Editing a minibinder against an anti-sigma factor antagonist

The target is an anti-sigma factor antagonist from Bacillota.

Target sequence: MLEIENNCGESASCLKLIGELDISTVEKFRASIEKVPETIAEVDLDFSGLEFVDSTGIGSLVQVMNQMKAQDKKVMVKGISKEIYEVFVRLGIPELMGQGHFECSGN

Starting binder sequence: SFSRYAKRAFRDAEAGADLFLKLINHAIYLREQGEEEAANRVLRPLLEILSDEEFRRSLFSRLPPEKVRMLEERLEIVEELIREERERSQ

The predicted pose of the binder on its target:
Amino acid sequence: MLEIENNCGESASCLKLIGELDISTVEKFRASIEKVPETIAEVDLDFSGLEFVDSTGIGSLVQVMNQMKAQDKKVMVKGISKEIYEVFVRLGIPELMGQGHFECSGN
Amino acid sequence: SFSRYAKRAFRDAEAGADLFLKLINHAIYLREQGEEEAANRVLRPLLEILSDEEFRRSLFSRLPPEKVRMLEERLEIVEELIREERERSQ
Repeated sequence: MLEIENNCGESASCLKLIGELDISTVEKFRASIEKVPETIAEVDLDFSGLEFVDSTGIGSLVQVMNQMKAQDKKVMVKGISKEIYEVFVRLGIPELMGQGHFECSGN
Repeated sequence: SFSRYAKRAFRDAEAGADLFLKLINHAIYLREQGEEEAANRVLRPLLEILSDEEFRRSLFSRLPPEKVRMLEERLEIVEELIREERERSQ
């Protein structure tokens, strides 16, 4: 189950993912990204409500981040739990995508 | 823990293999574009994970032979690229 809350500001969209990003929910995630207006220059992906991500979900995130970069949009993954971030690090994802695109939960 | 989370995250072996192939191919492309140092920083952790005998056996035993061959071919390329870098630093 995945719920996505979209809170559009003046120059940025924030999509908060709540629940699980996996093979059964990646289509919902991809559809939400397609709805982001072309005029938005910055997209925040708020992972603070995300409880689980599988390999399909990870692959979809990488694809979305690459699509955003190709559109010259600034993308940030925020609120990611330490457990999920450790998996990303071991997969080389922050090195591949740019470490500055990830902010862990906490202050 | 990572180990427990990884078992659940890679429960679908083919999806896991596809993710590894995607990440490896992306890093190899970076290297071909002249970003060798950045590519190697991605490739080393991937090689470390896939060199873990327990994880590798668990993943590969659940894959069709074609997917295993694709991963093995990519791993041979990665091992050679890292060996070449090490030899140049002498």

All structures and outcomes here come from computational prediction, and none has been measured.

The first trial is R41L, in the binder's third helix, where the arginine lies against target E95 and forms a salt bridge with it. The edit underperforms the starting design, our baseline, in silico. Leucine still touches E95 but cannot pair with its charge, so the salt bridge is probably the useful part of this contact.

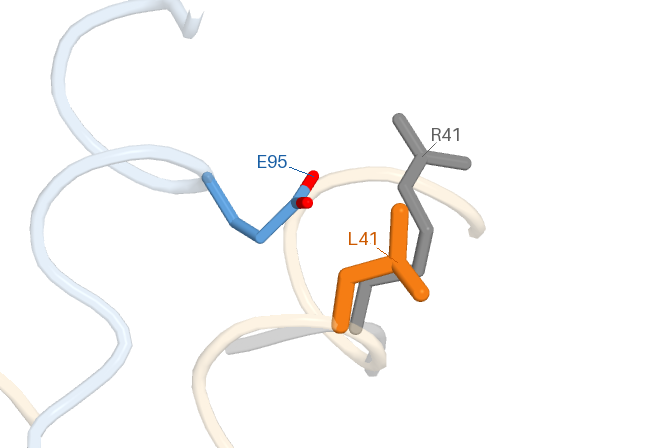
R41L beside target E95, with the old side chain in gray, the new one in orange and target residues in blue. Here and below, any dashes link polar atoms that lie close in one sampled model; only those that persist from model to model count as bonds in the text.

Y5K replaces a first-helix tyrosine that rests on target F52, E83, I84 and V87 and hydrogen-bonds to the backbone of target V53. It is predicted to be severely damaging, and the binder can no longer be placed reliably. A flexible, charged lysine is presumably a poor substitute for a broad ring on this largely hydrophobic patch.

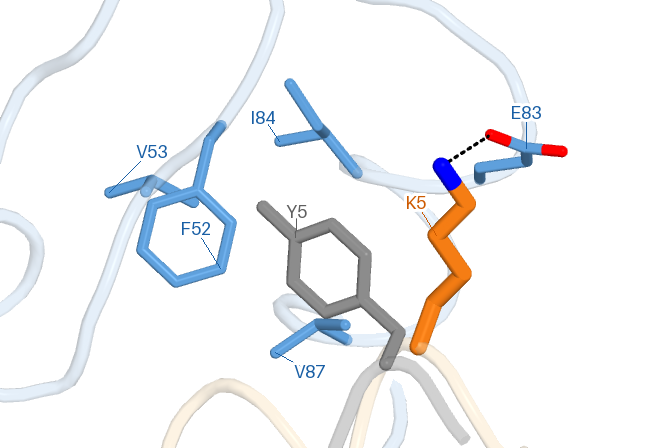
Y5K with target F52, V53, E83, I84 and V87.

F2H+R41Q changes both the phenylalanine lying on target V87 and R90 and the arginine paired with target E95. The variant underperforms badly in silico, with no dependable model of the complex. Histidine is more polar than phenylalanine and glutamine has no charge, so both contacts may suffer, but their shares of the loss cannot be separated.

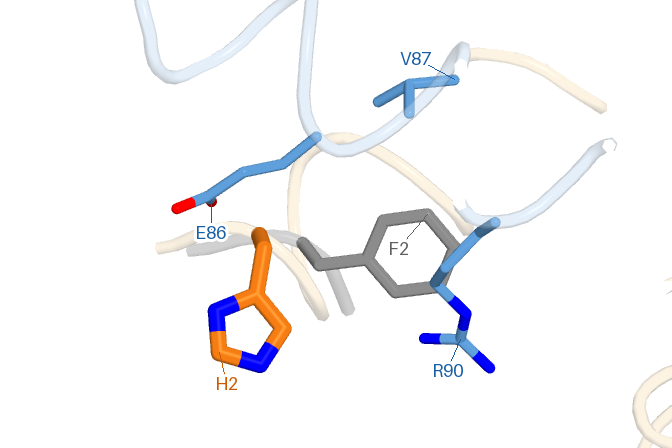
F2H with target E86, V87 and R90.

L19P falls in the second helix, at a leucine that sits against target S55 and I58. The prediction is heavy damage, leaving the binding mode uncertain. Proline lacks the amide hydrogen a helix needs, so it likely distorts the backbone as well as removing the leucine's contacts.

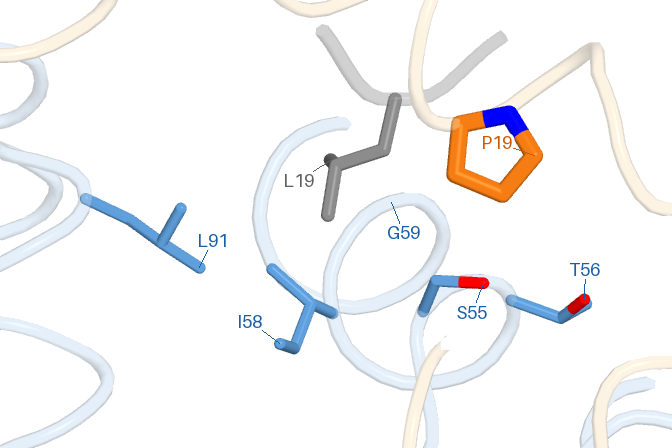
L19P with target S55, T56, I58, G59 and L91.

R8W swaps out a first-helix arginine that makes a salt bridge with target E20 and leans on target F52. This underperforms in silico. Tryptophan keeps the F52 contact but loses the ion pair, which suggests that covering the aromatic ring is only part of the arginine's job.

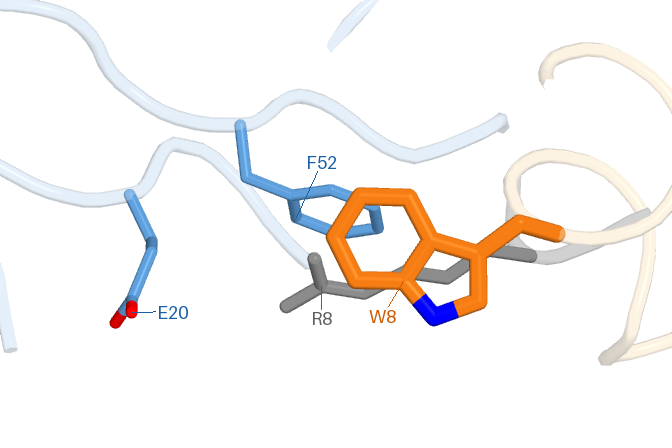
R8W with target E20 and F52.

R8M+L23E alters that same arginine together with a second-helix leucine that only grazes target L91, I93 and L96. The pair is predicted to be very damaging, and no convincing complex emerges. Methionine cannot form the salt bridge, while glutamate would bring a charge close to three hydrophobic side chains. Either or both could be responsible.

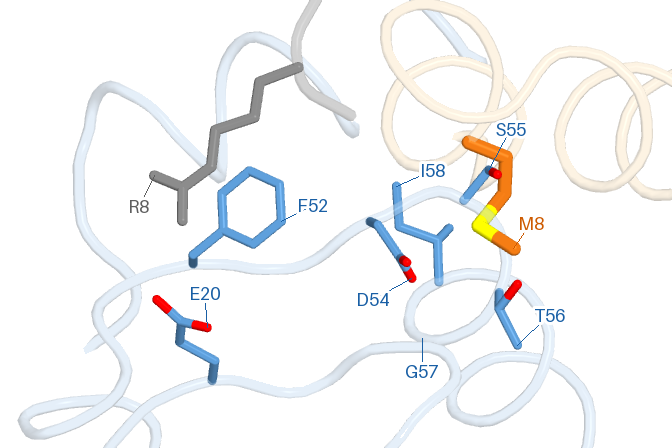
R8M overlaid on the baseline pose, with target E20, F52, D54, S55, T56, G57 and I58.

L46M edits a third-helix leucine in contact with target L91. It is predicted to be tolerated, with no real gain, and the baseline stands. Methionine keeps the contact, while binder L23 settles onto target L96 and binder V42 onto target G92. One medium-sized hydrophobic side chain seems to serve about as well as the other.

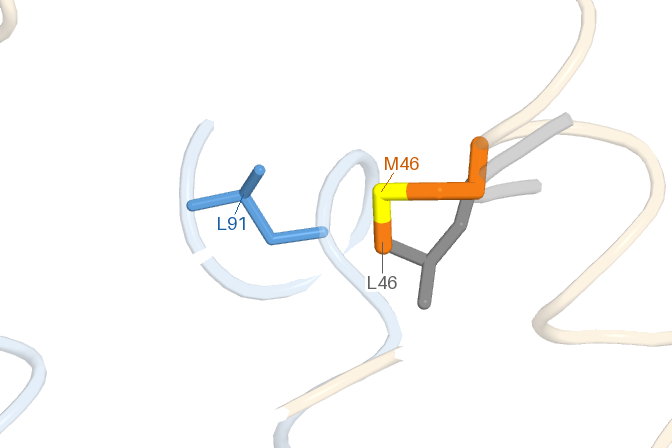
L46M with target L91.

R8V puts valine in place of the arginine that spans target E20 and F52. In silico it underperforms by a wide margin, and the binder's position becomes unreliable. The salt bridge is again impossible. Valine is also short and less comfortable in a helix, which may be why it fares worse than tryptophan.

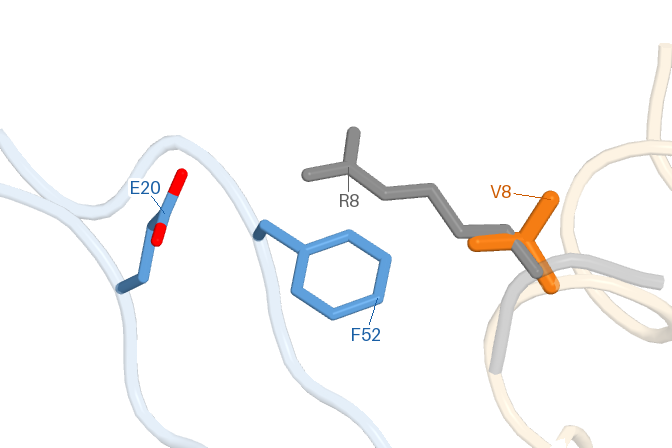
R8V with target E20 and F52.

S3K+L81I changes residues in the first and fifth helices, neither of which touches the target consistently. The combination outperforms in silico and becomes the baseline. The new side chains make no lasting contact either, so the interface does not explain the gain. An effect on the binder's own fold is possible, but neither edit can be credited alone.

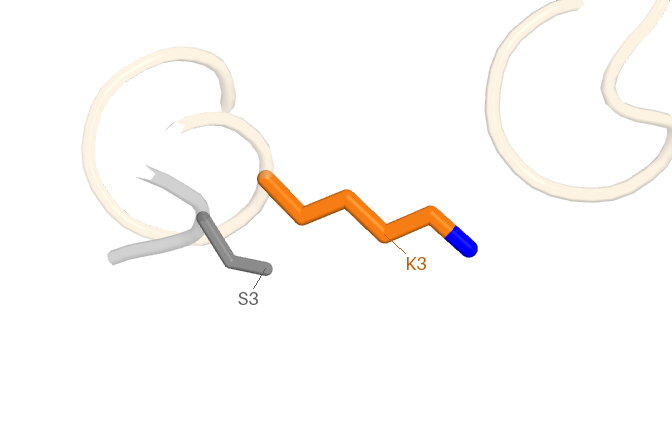
S3K, with no target residue near enough to be drawn.

F20L+V42F replaces a second-helix phenylalanine lying on target L91 and a third-helix valine touching target E95 and L96. Together they are predicted to be damaging. Binder L20 now hardly reaches target L91, while F42 meets target G92 and L96 but loses E95, and binder P45 also picks up G92. Perhaps the added bulk fails to make up for the thinner cover over L91, though the edits are not tested apart.

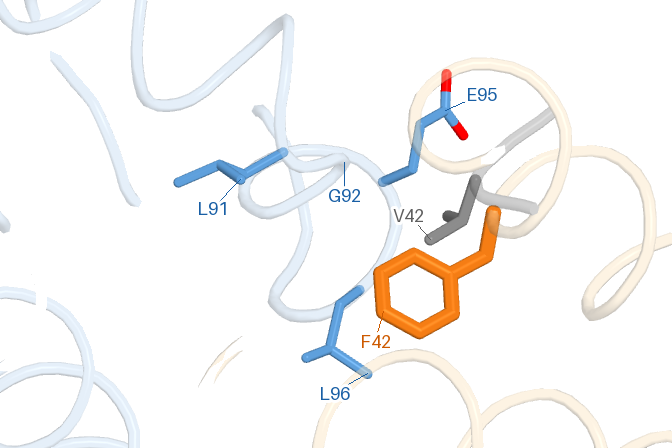
V42F with target L91, G92, E95 and L96.

Y5W enlarges the ring that sits on target F52, E83, I84 and V87 and bonds to the V53 backbone. The edit is predicted to be neutral and is not carried forward. Tryptophan keeps target F52, V87 and the hydrogen bond, trading E83 and I84 for I58 and L91. Binder F2 shifts from target V87 to L91, binder D12 gains target I23, and binder G16 loses its bond to target S55. Set beside the lysine result, this suggests that the site wants an aromatic ring able to donate a hydrogen bond.

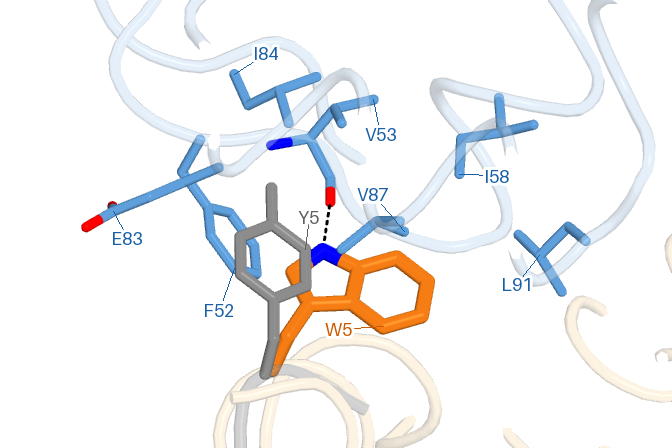
Y5W with target F52, V53, I58, E83, I84, V87 and L91.

I49L concerns a third-helix isoleucine that, in the current baseline, only brushes target R90 and L91. It is predicted to be advantageous and joins the baseline. Leucine touches the same residues just as lightly, so the contacts offer no explanation. Its greater preference for helices may help.

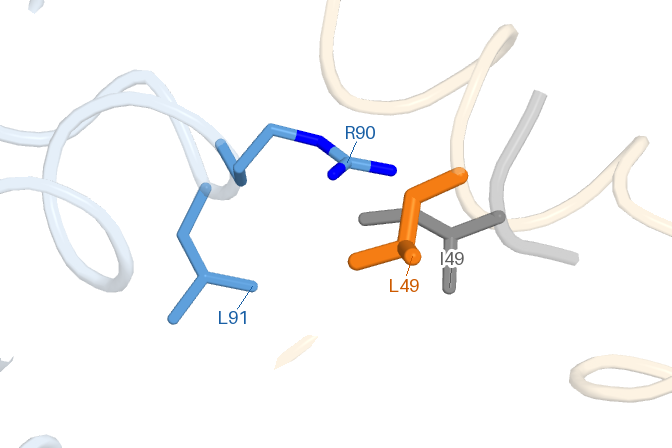
I49L with target R90 and L91.

L23M changes a leucine that by now rests on target L91. The variant comes out level in silico, so leucine stays. Methionine exchanges L91 for target I93 and L96, apparently an even trade within one hydrophobic patch.

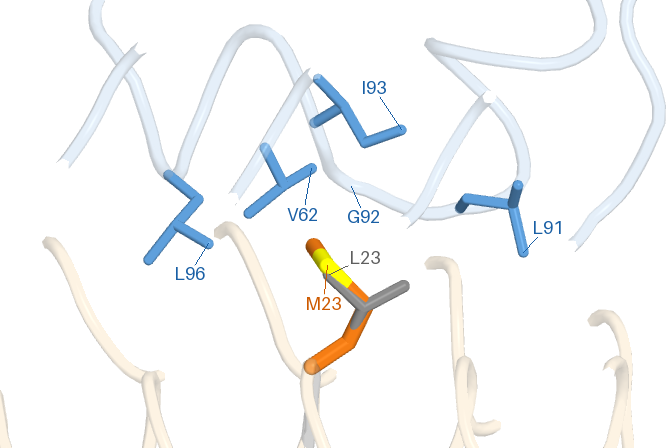
L23M with target V62, L91, G92, I93 and L96.

F10P replaces a first-helix phenylalanine in contact with target S55 and L91. Severe damage is predicted, and the model finds no trustworthy arrangement of the two proteins. Proline removes the ring and probably disturbs the backbone next to binder A9, which hydrogen-bonds to target S55.

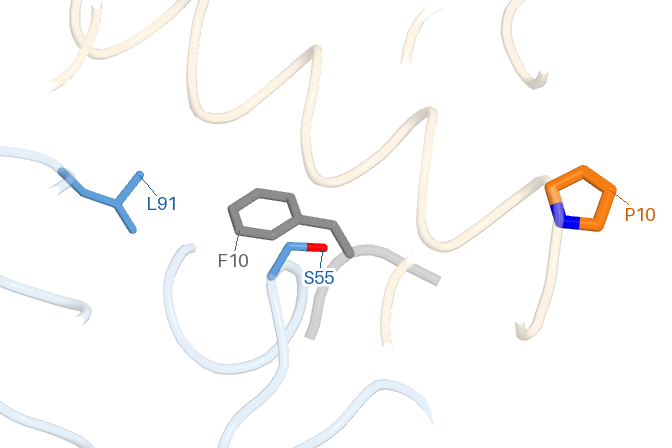
F10P overlaid on the baseline pose, with target S55 and L91.

H26Q edits a second-helix histidine that lies against target L96. It outperforms in silico and is kept in the baseline. Glutamine retains the L96 contact and adds a hydrogen bond to target N66. That bond is the likely benefit, since a flexible side chain ending in an amide can reach a polar partner while its carbons stay against the leucine.

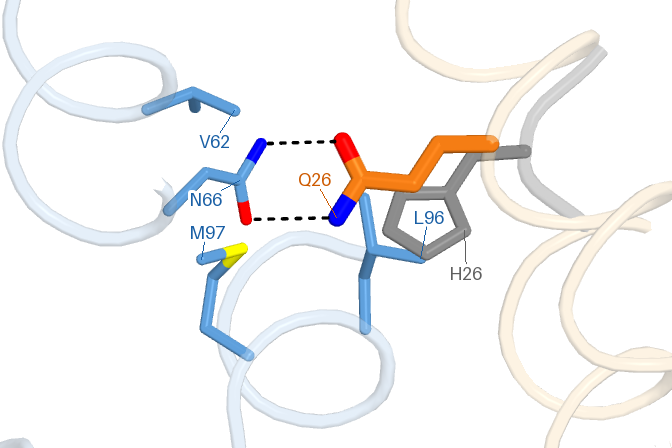
H26Q with target V62, N66, L96 and M97.

R8Q+A9L changes the arginine paired with target E20 and touching F52, along with the adjacent alanine, whose backbone hydrogen-bonds to target S55. The pair underperforms in silico and is dropped. Q8 keeps F52 but has no salt bridge. L9 gains contacts with target D54, S55 and I58, yet loses the backbone-to-backbone bond. Binder F10 also comes off target S55 and L91, and binder G16 loses its bond to S55. Crowding by the leucine may add to the cost of the missing charge, but the two effects are confounded.

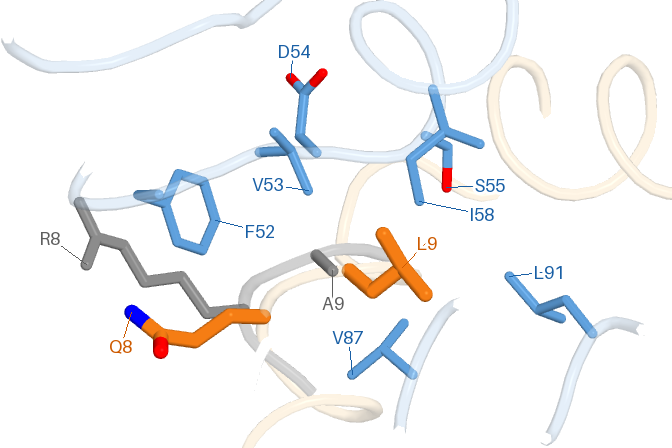
R8Q+A9L with target F52, V53, D54, S55, I58, V87 and L91.

The best design overall carries S3K+H26Q+I49L+L81I. It far outperforms the starting design in silico, and its interface is predicted with confidence.

Final binder sequence: SFKRYAKRAFRDAEAGADLFLKLINQAIYLREQGEEEAANRVLRPLLELLSDEEFRRSLFSRLPPEKVRMLEERLEIVEEIIREERERSQ

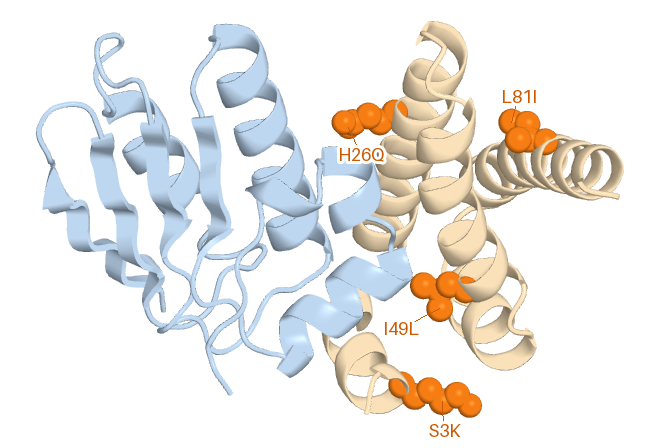
The whole final complex, with the target in pale blue, the binder in pale orange and the side chains that differ from the start as orange spheres.

For this target, the predictions favor a hydrophobic center with specific polar partners around it. Binder position 5 needs an aromatic side chain, tyrosine or tryptophan, to cover target F52 and V87 and bond to the V53 backbone, with binder F2 alongside on target V87 and R90. Binder F10, F20, L23 and L46 gather around target L91, while binder L19 covers target I58 and binder V42 meets target L96. Leucine and methionine do about equally well at binder positions 23 and 46.

Among the polar contacts, the predictions favor arginine at binder positions 8 and 41, opposite target E20 and E95, and glutamine at 26, within reach of target N66. They also favor leucine at 49 and the K3 and I81 pair, for reasons the contacts do not reveal. The things to avoid are proline at 10 or 19, lysine at 5 and the loss of either salt bridge. Less certainly, since the evidence comes from paired edits, it seems best to keep charge away from 23, retain the phenylalanines at 2 and 20, and leave 9 and 42 small.